Binding a strand of an AMIN-like domain

This 70-residue minibinder covers a beta strand and the neighbouring loop and strand surfaces of its target, an AMIN-like domain-containing protein from Actinomycetes.

Target sequence: MPTLLRIRSATHAGYDRITFDFVGALPGYEVRYVDKVVEDGSGRTVTMPGRRYVQIRFEPAQAHSDSGDTAVTPRRMPLGYPMLRGYVINGDFEAVLSVALGLDDVVAFRVGEIPGTPGRIYVDVAA

Starting binder: DFDAIARIRIKLVPKGEPDEAGAREIIVFPAKTRAEAEALQRKQIREIEERIREERLRLLEFEAVVIEHR

Modelled complex:
Amino acid sequence: MPTLLRIRSATHAGYDRITFDFVGALPGYEVRYVDKVVEDGSGRTVTMPGRRYVQIRFEPAQAHSDSGDTAVTPRRMPLGYPMLRGYVINGDFEAVLSVALGLDDVVAFRVGEIPGTPGRIYVDVAA
Amino acid sequence: DFDAIARIRIKLVPKGEPDEAGAREIIVFPAKTRAEAEALQRKQIREIEERIREERLRLLEFEAVVIEHR
């Protein structure tokens, strides 16, 4: 099963990037704007930095080891970039990994793949 | 905050590399209107064509759509 190893982020000229490193095959992904961020299981509203939100769903994927001994942390990360204000892992259940991004505005975004070991998926938000 | 999106999906591979070395990209542009989304899409397609020439790439997959958001 595609397993998230780490989340990396950086600001660049013209965009902010968040990168997801996966062990195993790259997962499928869906990325879209949402009006609010909710925790997958409970449906409770998640408070996080930002004024507009992008929901990422990876499937099949997980952010913990198969044994459950390790998990990707932190689940909530504020970021001080020009557009990308933070992220939250808002679900990691039944092979659906959910990560929400907090942005300052509605902007164009790009999702790309970088093959390798680990394989990588990145999301760039215009800044 | 927007009524339309322009979405472009491409798969690009460096010239001389096998197709399996290709990487997919999805680019999404929100817009107030369908006409604005179409204009953004045309502009982005021109930029992709230039990138392909400048970086010496092969285009393996291409899809461009405009979706109205309701």

The binder's second strand pairs with the target through backbone hydrogen bonds, joining binder R24, I26 and V28 to target E113, V111 and F109, respectively. At the binder's N-terminus, D1 forms a salt bridge with target R52, and F2 rests against target Y33 and V106.

All structures and effects of edits here come from computational prediction, not measurement. Each round edits the baseline, the best design so far, and edit positions always refer to the binder.

Problem: Does the variant with V to M at position 28 lose affinity for the target?

Solution: No, predicted affinity is preserved. Methionine keeps both the backbone bond and the packing that valine makes with target F109. A tie leaves the baseline unchanged.

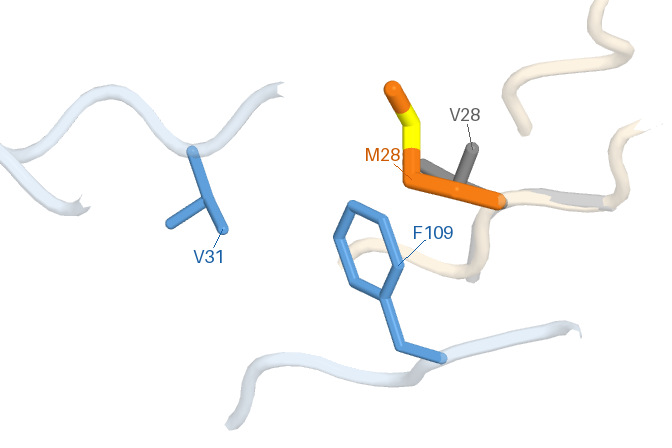
V to M at position 28 beside target V31 and F109, with the old side chain gray, the new one orange and target residues blue. These views use one predicted model apiece and draw its polar contacts as dashes; the text follows the consensus of the predictions, so the two can differ.

Problem: How does R to K at position 24 compare with the baseline?

Solution: It probably matches the baseline. Both side chains are long and positive, and both residues lie against the acidic target E113 while pairing with its backbone.

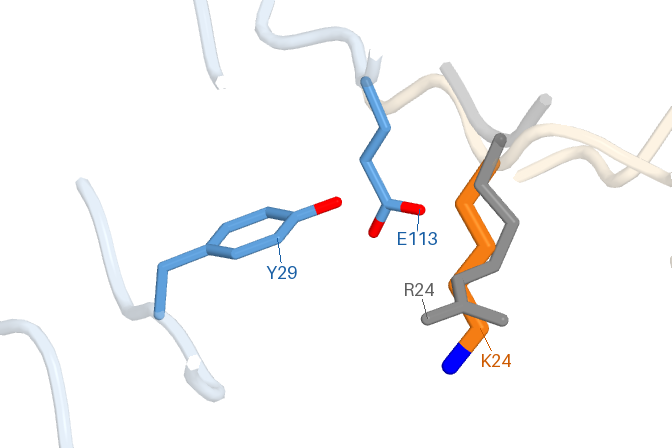
R to K at position 24, with target Y29 and E113.

Problem: Do A to S at position 21 and E to D at position 25 give the target a stronger partner?

Solution: No, a far weaker one is predicted. Originally, binder loop residue A21 has no lasting target contact, and strand residue E25 only grazes target R110, V111, G112 and Y122. The variant cannot be placed reliably on the target, so contacts cannot explain the loss, and neither edit can be singled out.

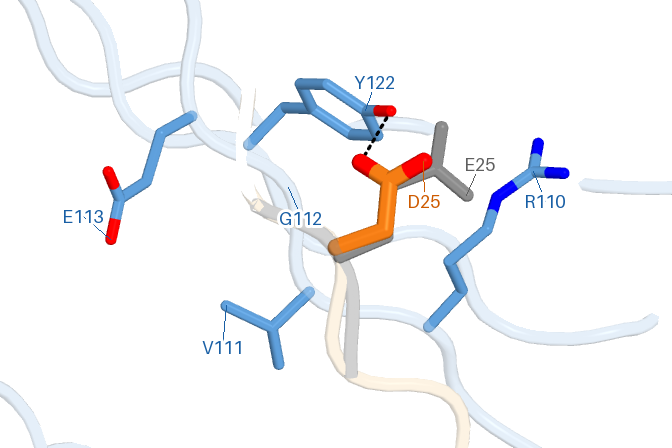
E to D at position 25, with target R110 through E113 and Y122.

Problem: Does R to Y at position 24 cost affinity?

Solution: No, modelled affinity holds. Tyrosine keeps arginine's backbone bond and packing with target E113, suggesting that the positive charge is dispensable here.

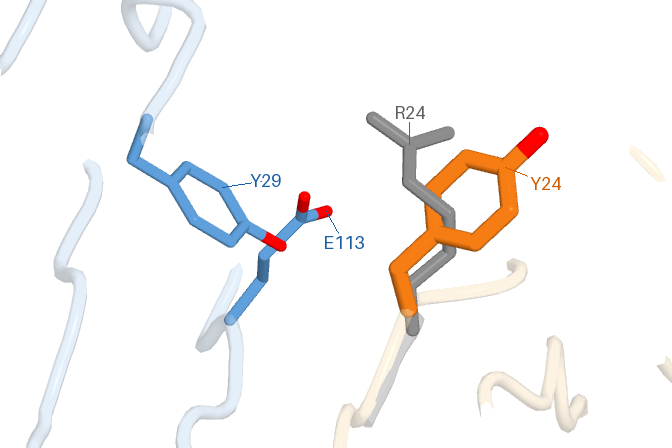
R to Y at position 24, with target Y29 and E113.

Problem: How does I to E at position 26 affect the binder?

Solution: It probably outperforms the baseline by a wide margin, and is carried forward. The backbone bond to target V111 remains, while binder A23 gains packing against target E113. Glutamate adds no contact of its own, so it may help indirectly, by changing how the strand sits.

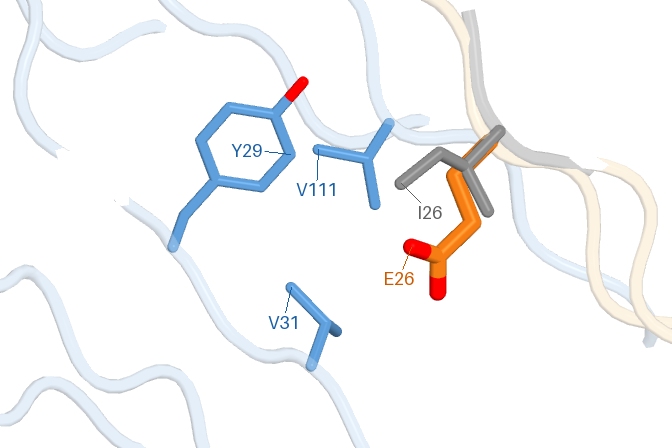
I to E at position 26, with target Y29, V31 and V111.

Problem: Does A to M at position 4 make a stronger partner?

Solution: Yes, a stronger partner is predicted, and it becomes the baseline. Neither residue, on the binder's first strand, touches the target consistently. Binder H69 now meets target Y33, though that need not be the cause.

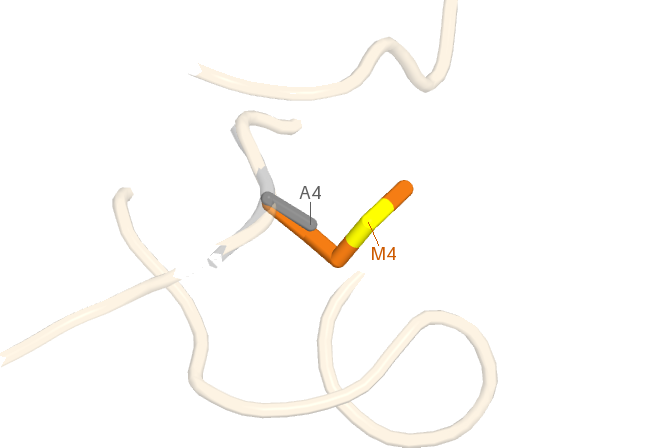
A to M at position 4, with no target residue near enough to draw.

Problem: Does the variant with V to W at position 28 lose affinity?

Solution: Yes, predicted affinity falls. Tryptophan keeps the backbone bond and packing with target F109 and also reaches target R32. Since flexible methionine is tolerated earlier, the large, rigid ring may be what fits poorly.

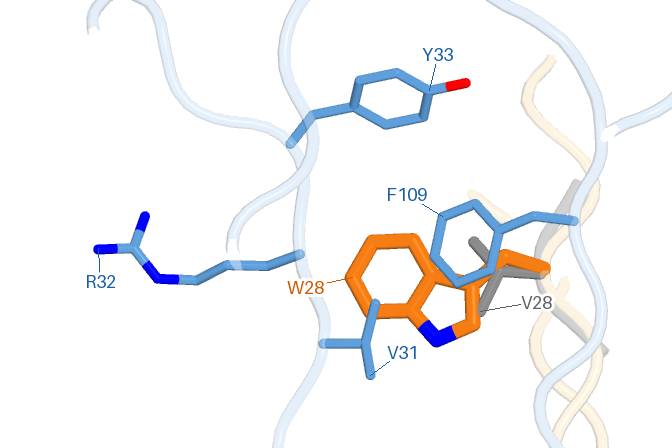
V to W at position 28, with target V31, R32, Y33 and F109.

Problem: How do F to V at position 2 and A to L at position 23 fare together?

Solution: The variant probably falls far below the baseline. The smaller loop residue at position 2 keeps target V106 but loses Y33, and the larger strand residue at 23 keeps target P115 but loses E113. Either loss, or both, could be responsible.

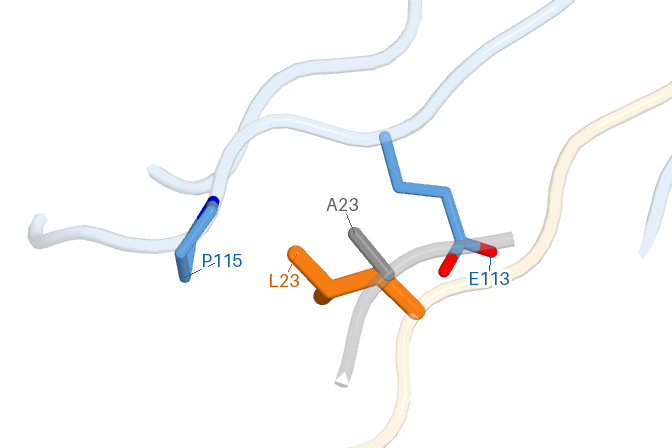
A to L at position 23, with target E113 and P115.

Problem: Does M to Y at position 4 give the target a stronger partner?

Solution: No, an equivalent one is expected, so methionine stays. Tyrosine likewise makes no lasting target contact. Binder H69 leaves target Y33 without apparent cost, so that contact is a poor explanation for methionine's earlier gain.

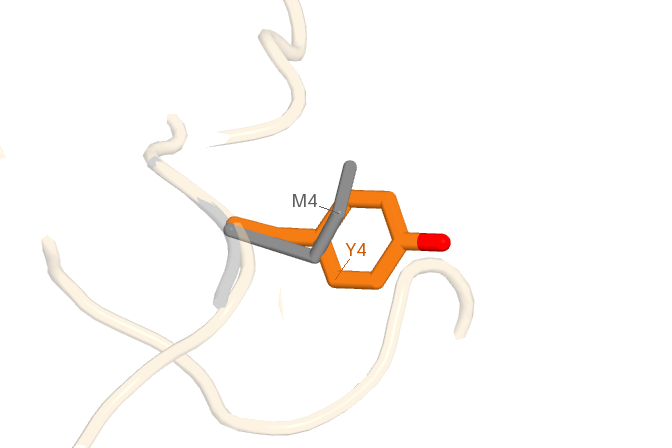
M to Y at position 4, with no target residue near enough to draw.

Problem: Does A to S at position 23 cost affinity?

Solution: Yes, computed affinity drops. Alanine sits against target E113 and P115, whereas serine only brushes them, and binder R24 loses an additional backbone hydrogen bond that it makes to E113 in the baseline. A hydroxyl may suit this snug spot beside a proline ring less well than a methyl group.

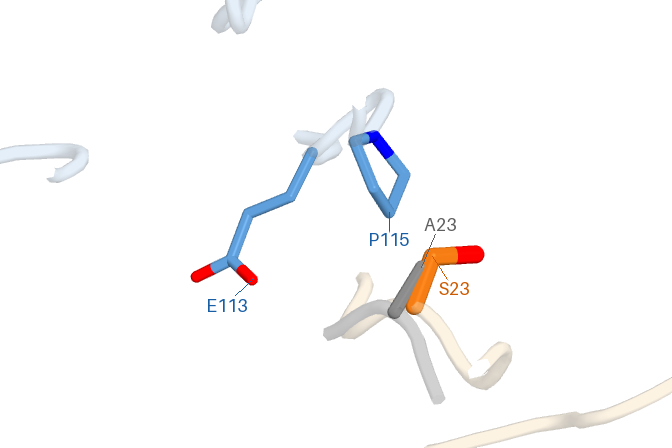
A to S at position 23, with target E113 and P115.

Problem: How does R to Y at position 24 compare with the current baseline?

Solution: It probably underperforms by a wide margin. Tyrosine keeps the strand pairing and packing with target E113 and now leans on target Y29, but the additional bond to E113 disappears, as does binder A23's packing against target E113 and P115. The same edit is neutral in the starting design, perhaps because that design has less to lose at this end of the strand.

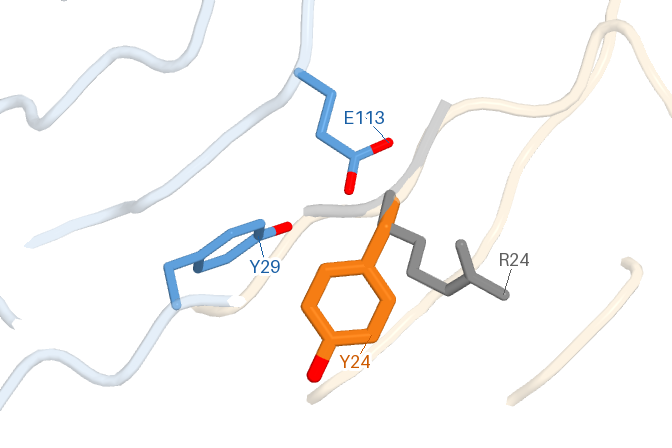
R to Y at position 24, with target Y29 and E113.

Problem: Do I to F at position 27 and K to A at position 43 make a stronger partner?

Solution: Yes, a stronger one is predicted, and both edits enter the baseline. Phenylalanine, like isoleucine, lies against target R110, while helix position 43 has no lasting target contact either way. An aromatic face may suit arginine's flat, positive group, but this round cannot separate the edits.

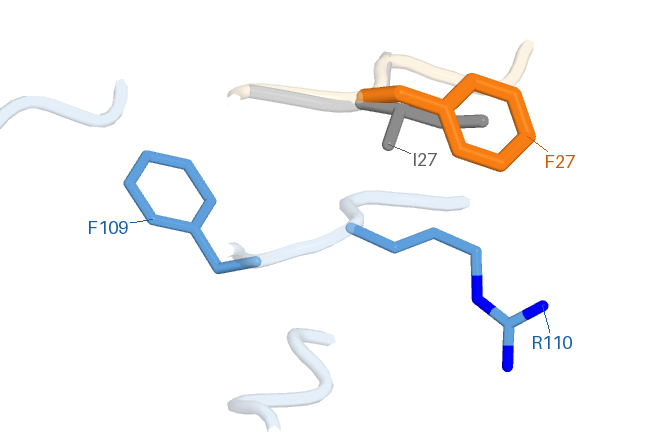
I to F at position 27, with target F109 and R110.

Problem: Is affinity lost with K to L at position 15 and D to E at position 19?

Solution: No, predicted affinity is about the same. Neither loop position engages the target steadily, before or after.

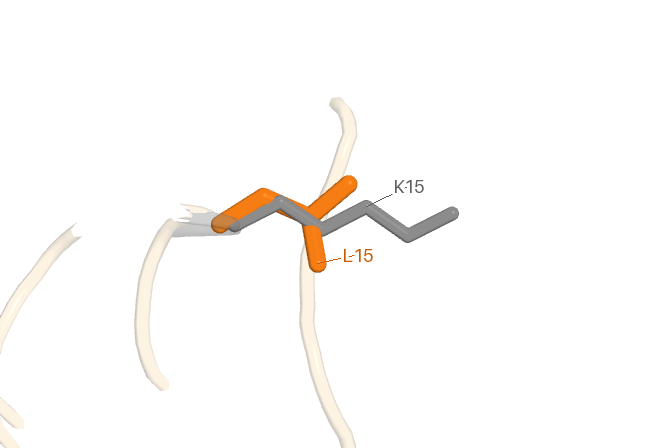
K to L at position 15, with no target residue near enough to draw.

Problem: How does V to E at position 28 affect the binder?

Solution: It probably does far worse than the baseline. The backbone bond and packing with target F109 persist, but placing a carboxylate beside that nonpolar ring is likely costly. Binder H69 also loses target Y33, and binder R51 approaches the similarly positive target R110.

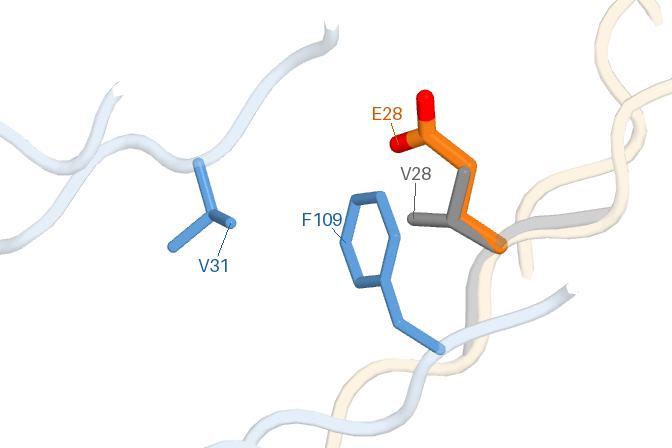
V to E at position 28, with target V31 and F109.

Problem: Does R to G at position 24 give the target a stronger partner?

Solution: No, an equivalent one is predicted. Glycine gives up packing against target E113 but keeps the backbone hydrogen bonds, suggesting that the main chain does the work here.

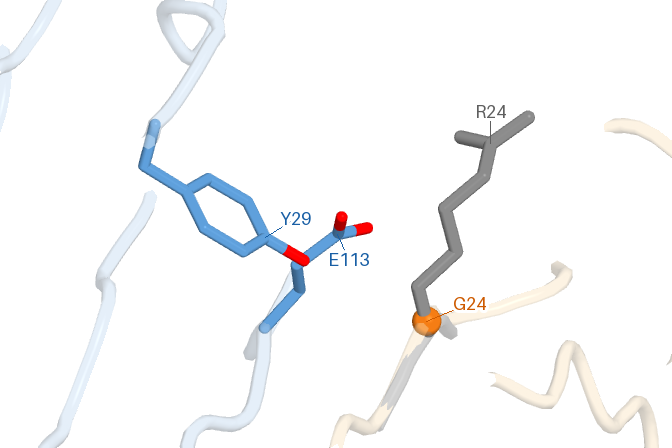
R to G at position 24, with target Y29 and E113.

Problem: Does the variant with R to N at position 24 lose affinity?

Solution: No, modelled affinity is preserved. Asparagine retains arginine's contacts with target E113 and adds a hydrogen bond to it, with no evident benefit. Arginine stays.

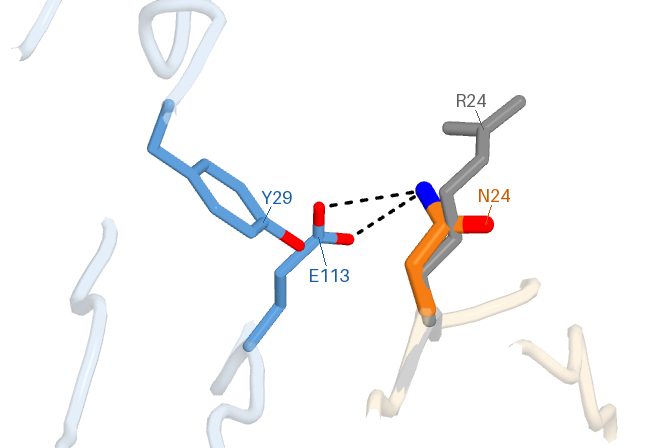
R to N at position 24, with target Y29 and E113.

Problem: How does F to H at position 29 compare with the baseline?

Solution: It probably matches the baseline. Either ring at this strand position covers target A108. Binder R51 again nears target R110, this time without a penalty, so that repulsion alone seems unlikely to explain the loss with glutamate at 28.

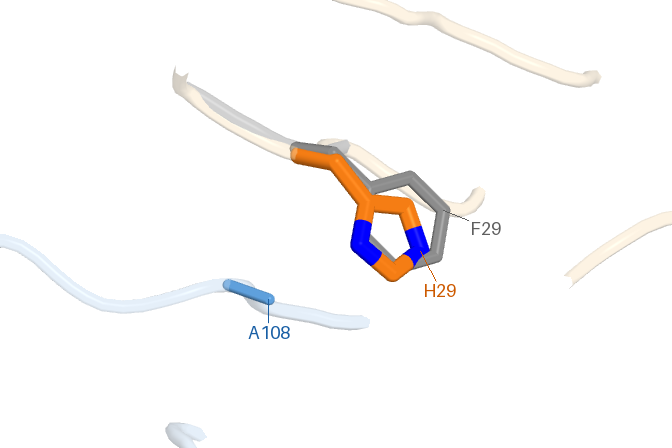
F to H at position 29, with target A108.

The best design overall carries A to M at position 4, I to E at position 26, I to F at position 27 and K to A at position 43. It is predicted to bind far better than the start, with a confidently modelled interface.

Final binder: DFDMIARIRIKLVPKGEPDEAGAREEFVFPAKTRAEAEALQRAQIREIEERIREERLRLLEFEAVVIEHR

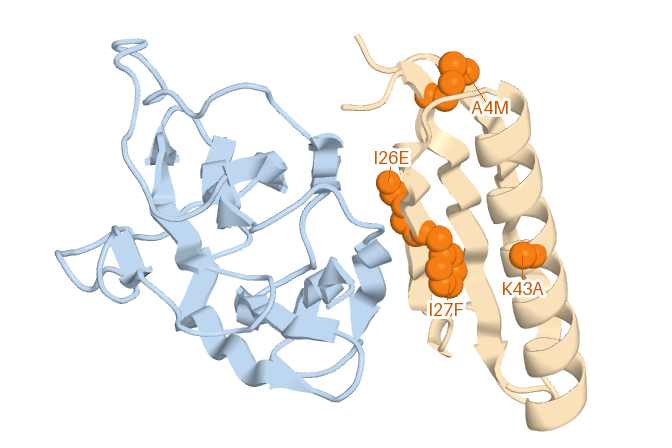
The final complex, with the target pale blue, the binder pale orange and side chains that differ from the start as orange spheres.

The predictions favor a binder strand whose backbone at positions 24, 26 and 28 pairs with target E113, V111 and F109. Along it, they prefer small, nonpolar alanine at 23, glutamate over isoleucine at 26, and a moderately sized hydrophobic residue at 28. Phenylalanine at 27 is favored together with alanine at 43. Position 29 accepts phenylalanine or histidine, and 24 accepts arginine, glycine or asparagine. Away from the interface, methionine or tyrosine suits position 4, for reasons the contacts leave unclear.

Around the strand, binder F2 covers target Y33 and V106, binder P30 covers target V106 through A108, and binder D1 and R70 form salt bridges with target R52 and D35. The predictions argue against tryptophan or glutamate at 28, serine at 23, and tyrosine at 24 once that end of the strand is closely seated. They also disfavor serine at 21 combined with aspartate at 25, and valine at 2 combined with leucine at 23.